User: The target is a bacterial TumE family toxin-antitoxin protein: MLILKLLSDADFIVSYEVHDYRQWDRGFYYNIRIVFIDSSMLIAREYIDEPQRDYSFHWQNSDNKLLKRWDNAPHYRELMTFPYHMHMESWVIESMVVSLEDVLTQIEGILKDKKS

The starting nanobody, numbered sequentially, is: QVQLVESGGGSVQAGGSLRLSCAASGSTVSNLIMGWFRQAPGKEREGVAALDAGARSKYYADSVKGRFTVSLDNAKNTVYLQMNSLKPEDTALYYCAAAYYFTDRPRDPEGYDYWGQGTQVTVSA

A model of the two together, with the target as the first chain:
Amino acid sequence: MLILKLLSDADFIVSYEVHDYRQWDRGFYYNIRIVFIDSSMLIAREYIDEPQRDYSFHWQNSDNKLLKRWDNAPHYRELMTFPYHMHMESWVIESMVVSLEDVLTQIEGILKDKKS
Amino acid sequence: QVQLVESGGGSVQAGGSLRLSCAASGSTVSNLIMGWFRQAPGKEREGVAALDAGARSKYYADSVKGRFTVSLDNAKNTVYLQMNSLKPEDTALYYCAAAYYFTDRPRDPEGYDYWGQGTQVTVSA
Repeated sequence: MLILKLLSDADFIVSYEVHDYRQWDRGFYYNIRIVFIDSSMLIAREYIDEPQRDYSFHWQNSDNKLLKRWDNAPHYRELMTFPYHMHMESWVIESMVVSLEDVLTQIEGILKDKKS
Repeated sequence: QVQLVESGGGSVQAGGSLRLSCAASGSTVSNLIMGWFRQAPGKEREGVAALDAGARSKYYADSVKGRFTVSLDNAKNTVYLQMNSLKPEDTALYYCAAAYYFTDRPRDPEGYDYWGQGTQVTVSA
């Protein structure tokens, strides 16, 4: 799994835990928790069952407050009656797809900027 | 610290175009959520557009949709607001704003931590 190699090689990541990983002919699912050098955490979920792709990347600080979220499955959260569903209606996702690697690159950049 | 400097404001007649620039220093614009706000005399500051390059997401207020476009130039570390089909009601002081972290309401100034000085846009009938 190329994601685990990416996590192991990153110097801004302290640890990670694979909570779930499944693979089948048309796709995969993972749920990974990643802890960064500032004690913040990313909860990363991705589900692929071709052609469908859903992802949810939730970055929170050490007090469990949301720092940033990247996801494309707003209907899923409506069923959970979460107080954030209104915010998804404000932002429009352009035609580009966000990967876990993109998210980790952004988090690395933010962590380095705030240290400077 | 993140510092933001707006430019490109000026006077135009209705139907004209202007492009505002927001040059950032102290951070890379792709690591930021960038917002454009405006404030007319006697009015509250309102969000008109926003760009979260990392989340590949944009926001436009209904009053400017189809007329305004936000974009980014990584090489110049600059965010632009292209304003077309300008109307007298677009007259305002325009501000660039930035945050590292998520905001539920991209139009809400309280979600942004860094602010430019503003650039004046005046649209005459």

Model: All structures and binding effects here are computed predictions, not measurements.

User: What is the expected outcome of A53S/Y101A/R107K?

Model: Binding is likely impaired, so the start remains the working design. The mutant has no reliable pose. Of the three original residues, only Y101 in CDR3 makes steady contact, against target W59, L67 and K114, so losing its ring is a plausible cause.

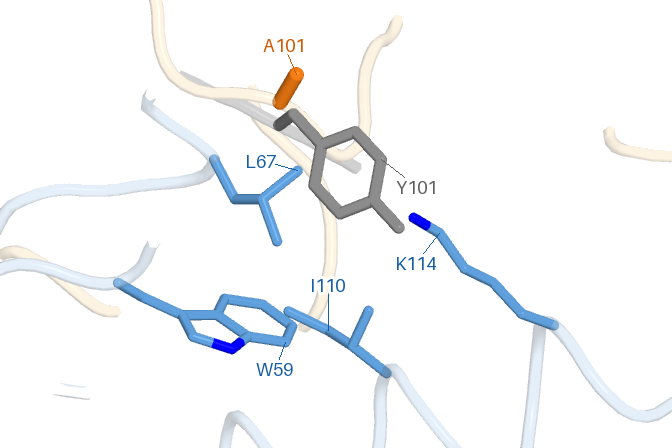
Y101A beside target W59, L67 and K114, with the old side chain gray, the new orange and the target blue. The close-ups each come from a single predicted structure, whose polar contacts are dashed; the discussion ignores those that don't recur across predictions.

User: Does S27K/S57P/F102W outperform the working design?

Model: No, it is predicted to underperform badly, with no dependable pose. Binder S27 normally hydrogen-bonds to target D113, S57 lies against target W91, and F102 against target L66 and K68. Proline may distort CDR2, or tryptophan may crowd the site.

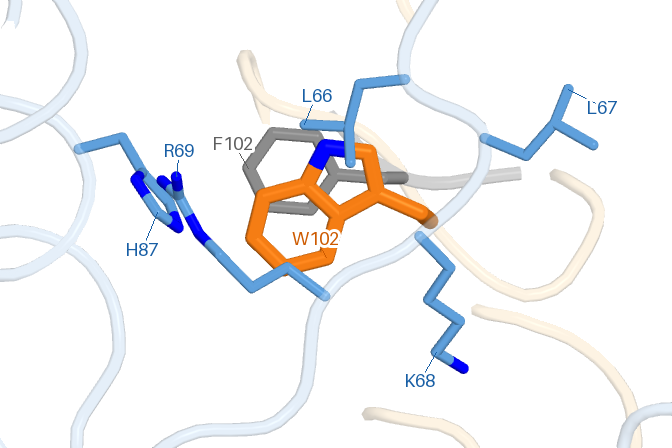
F102W laid onto the earlier design's pose, near target L66, L67 and K68.

User: Does V29S/A55F/Y101D improve or worsen binding?

Model: It worsens predicted binding greatly, and the pose is unresolved. Binder V29 has no steady contact, while A55 grazes target W70 and V98, where phenylalanine may not fit. Aspartate at 101 would put a charge beside hydrophobic target W59 and L67.

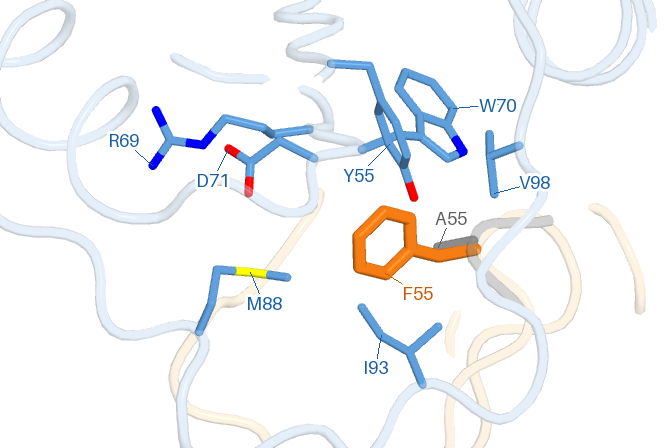
A55F near target W70, I93 and V98.

User: Is L51F/R56N/S57D predicted to bind more weakly or more strongly?

Model: Far more weakly, the prediction says, with no settled pose. Binder L51 only brushes the target, but R56 lies on target V98 and salt-bridges to D102. Asparagine offers less surface, and aspartate at 57 may sit poorly by target W91 and acidic E94.

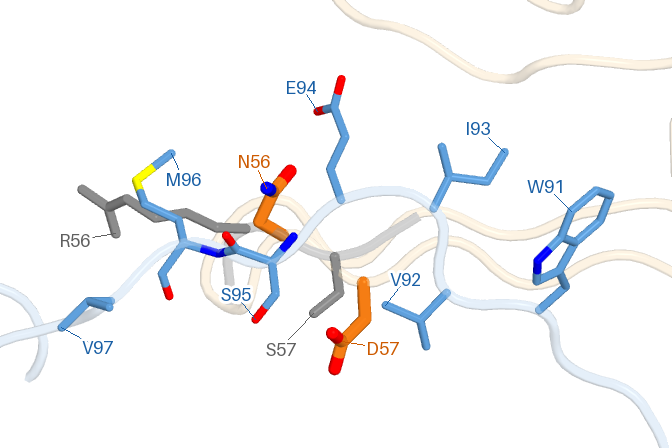
R56N/S57D along target W91 to V97.

User: Is S27D/S30K/D104H tolerated without loss of affinity?

Model: No, predicted affinity drops steeply and the placement is uncertain. Aspartate at 27 in CDR1 could repel target D113, the serine's hydrogen-bond partner. Binder S30 and D104 only skim target Q106 and H87, respectively.

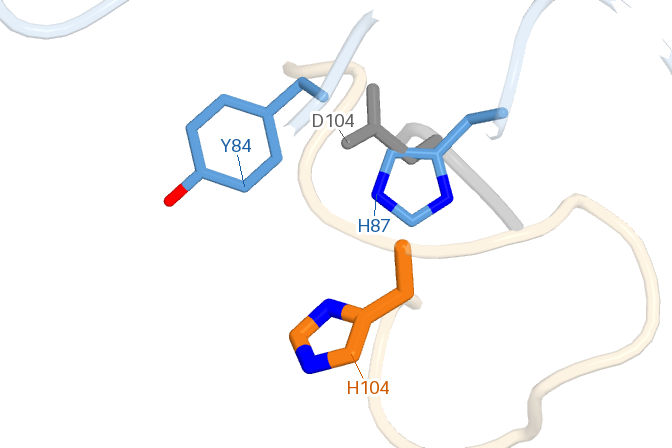
D104H near target Y84 and H87.

User: Does G54S/K58M/D104Y sacrifice binding strength?

Model: Yes, a great deal in the prediction, and no trustworthy pose emerges. Methionine cannot keep binder K58's salt bridge to target E94. Serine at 54 and tyrosine at 104 also add bulk where contact is light, which may contribute.

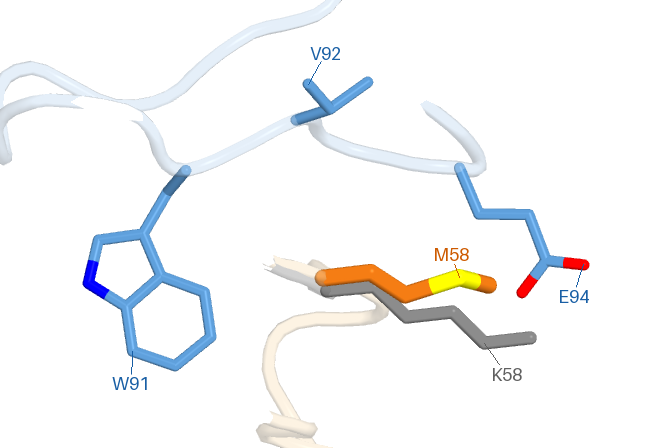
K58M beside target W91, V92 and E94.

User: What is expected of I33R/R56Y/F102G?

Model: Binding is likely improved, and this becomes the working design. Binder R33 rests on target W91 as isoleucine did. Y56 gives up the salt bridge to target D102 but keeps the V98 contact and backbone bond to E94. G102 loses the packing against target L66 and K68 but retains the backbone bond to L67. The lost contacts appear dispensable, though this does not explain the gain.

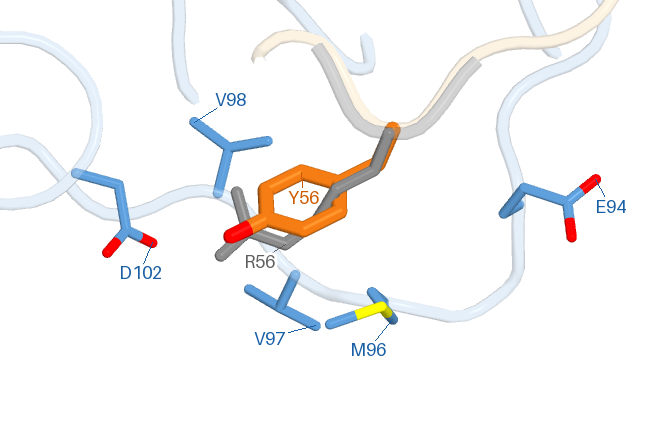
R56Y near target E94, V98 and D102.

User: Does Y56N/Y101H/P106F outperform that design?

Model: No, it is expected to fall far short, and has no reliable pose. The swaps shrink binder side chains that cover target V98, W59 and L67, and replace the compact CDR3 proline against target W91. Any of them could be responsible.

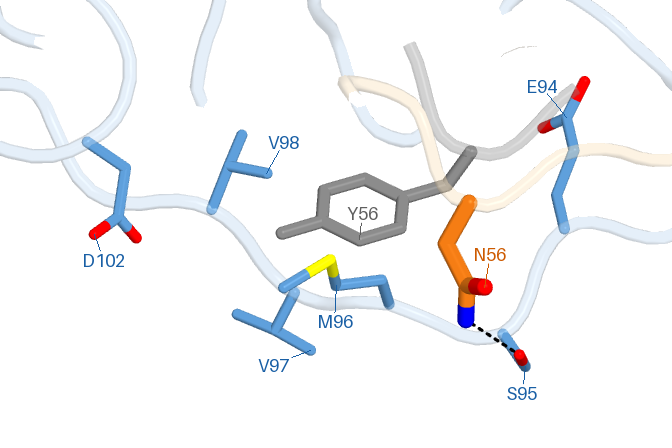
Y56N near target E94, S95 and V98.

User: Does S27A/Y59F/R107Q improve or worsen binding?

Model: It improves predicted binding and becomes the working design. Binder A27 loses the hydrogen bond to target D113, but T28's backbone picks one up, and N31 gains contact with target I110. F59 stays on target W91 while trading E89 for S90, and Q107 drops the salt bridge to target E89. Closer CDR1 contact may outweigh these losses, though no swap can be credited alone.

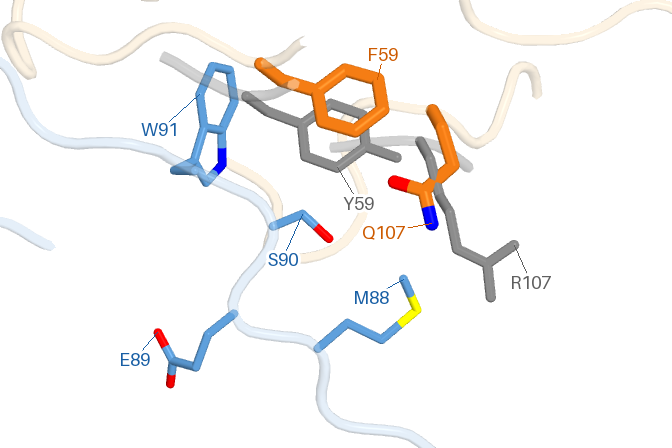
Y59F/R107Q beside target E89, S90 and W91.

User: Is G54Y/S57Q/F59L expected to bind more weakly or more strongly?

Model: The predicted binding is much weaker, and the pose shifts. Binder Y54 meets target T105 and Q106 instead of bonding to W70, Q57 moves from target W91 to S95, and L59 touches target W91 and I93. New backbone bonds form, but binder R33, A50 and D52 all leave W91. Larger side chains at 54 and 57 may push CDR2 out of register.

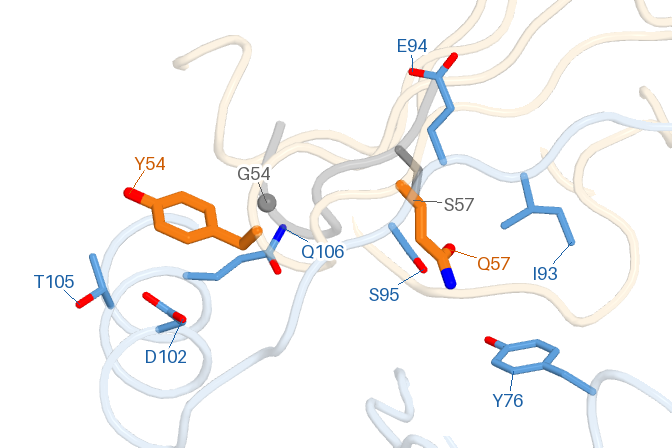
G54Y/S57Q near target S95, T105 and Q106.

User: Is M34V/L51I/A53P tolerated without loss of affinity?

Model: Yes, predicted affinity even improves, making this the working design. Binder positions 34 and 53 make no steady contact before or after, and 51 still just grazes target W91. The contacts do not explain the gain; the branched residues and proline might steady the loops.

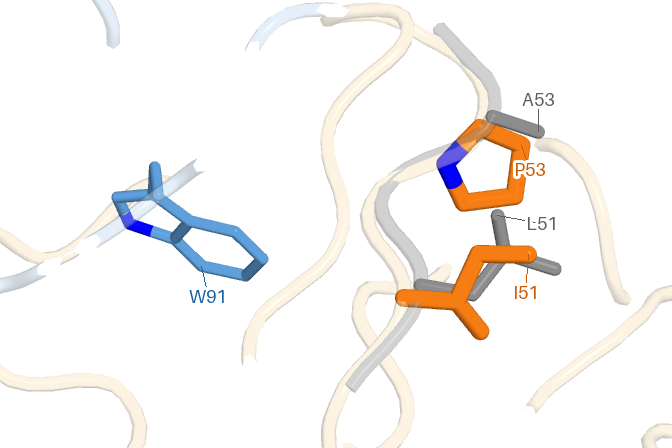
L51I/A53P near target W91.

User: Does D52G/F59L/Y101F sacrifice binding strength?

Model: Yes, the predicted loss is large, with no dependable pose. Glycine removes binder D52's salt bridge to target K68 and its packing on W91, while leucine removes a ring from that same tryptophan. The lost hydroxyl at 101 cannot be judged separately.

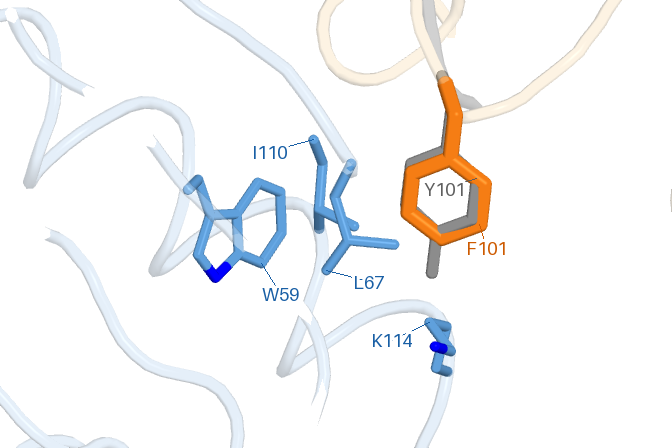
Y101F beside target W59, L67 and K114.

User: What is the expected outcome of A50T/S57I/Y101W?

Model: Binding is likely much impaired, and the pose moves. Binder W101 keeps tyrosine's partners and adds target I110, but positions 33, 50, 52 and 57 all lose their packing on target W91. The branched side chains at 50 and 57 may be too bulky there.

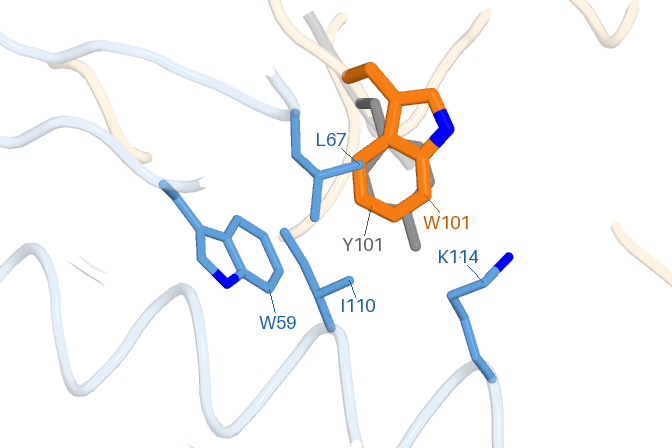
Y101W among target W59, L67, I110 and K114.

User: Does A55D/Y100W/D104N outperform the working design?

Model: No, it is predicted to do far worse, with its placement unresolved. Binder Y100 lies across target I110, D113 and K114, where tryptophan may fit poorly. Aspartate at 55 brings charge near target W70 and I93, while binder D104 has only a glancing contact to lose.

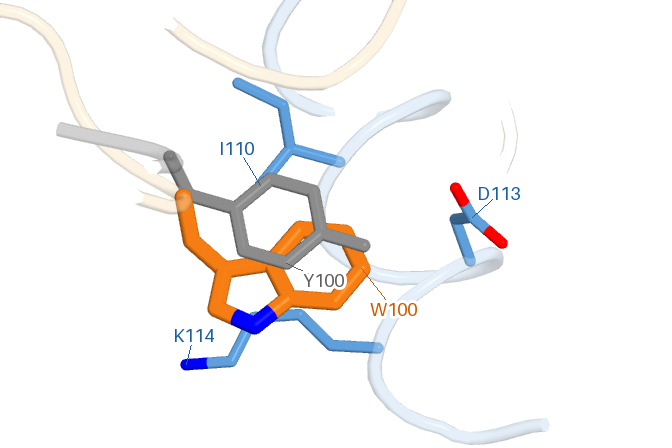
Y100W beside target I110, D113 and K114.

User: Does F59Y/Y101R/Q107K improve or worsen binding?

Model: It worsens predicted binding. Binder Y59 regains contact with target E89, and K107 salt-bridges to it. However, R101 keeps only target L67, losing W59 and K114, and binder G54 loses its bond to target Q106. The salt bridge seems unable to compensate.

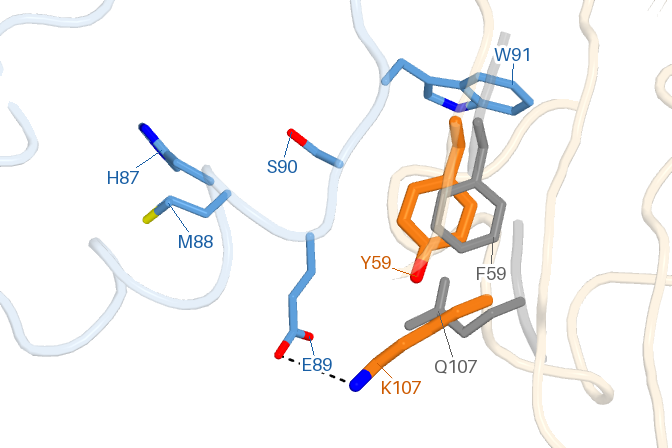
F59Y/Q107K near target E89, S90 and W91.

User: Is Y56V/K58H/F59L predicted to bind more weakly or more strongly?

Model: Far more weakly in the prediction, and CDR2 slips along the target. The backbone bond at binder 56 moves from target E94 to M96, and that at 58 from V92 to E94, with the salt bridge lost. L59 still touches target W91, but binder R33 leaves it. The original side chains may help hold the register.

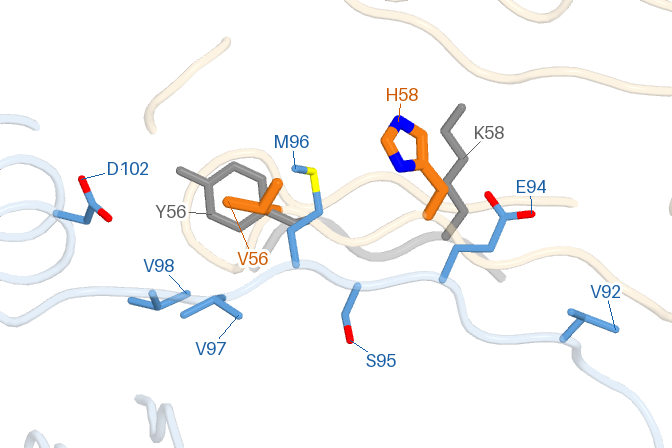
Y56V/K58H along target V92, E94 and M96.

User: Is A55P/S57T/G102F tolerated without loss of affinity?

Model: No, predicted affinity falls sharply, with no settled pose. Proline at 55 may strain the CDR2 turn, and threonine at 57 may crowd target W91. Phenylalanine at 102, bonded to target L67, is compatible with the starting pose, so the CDR2 swaps are likelier causes.

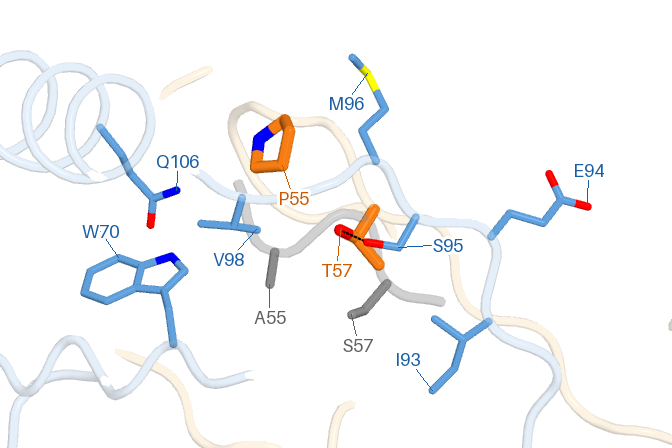
S57T/A55P near target W70, I93 and E94.

User: Which design is best overall, and what does this target want?

Model: The best carries I33R/R56Y/F102G, S27A/Y59F/R107Q and M34V/L51I/A53P. It is predicted to bind far better than the start, with a confidently modelled interface.

Its sequence is: QVQLVESGGGSVQAGGSLRLSCAASGATVSNLRVGWFRQAPGKEREGVAAIDPGAYSKFYADSVKGRFTVSLDNAKNTVYLQMNSLKPEDTALYYCAAAYYGTDRPQDPEGYDYWGQGTQVTVSA

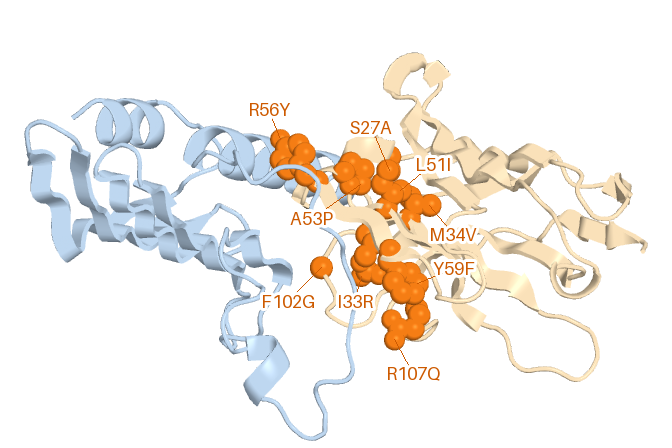
The final complex, with the target pale blue, the binder pale orange and side chains that differ from the start as orange spheres.

The predictions favor enclosing target W91 with binder R33, D52, P106, small residues at 50 and 57, and an aromatic ring at 59. They favor backbone bonds from binder 56, 58 and 102 to target E94, V92 and L67, with salt bridges from binder D52 to target K68 and binder K58 to target E94. Tyrosines suit binder 56, on target V98, and 100 and 101, across target I110, K114, W59 and L67. In CDR1, binder T28 and N31 hydrogen-bond to target D113. Salt bridges to target D102 and E89 appear optional.

The predictions disfavor enlarging binder G54, A55 or S57, leucine at 59, and replacing Y101. Every such mutant fares worse, though each carries other swaps, so the individual effects remain inferences.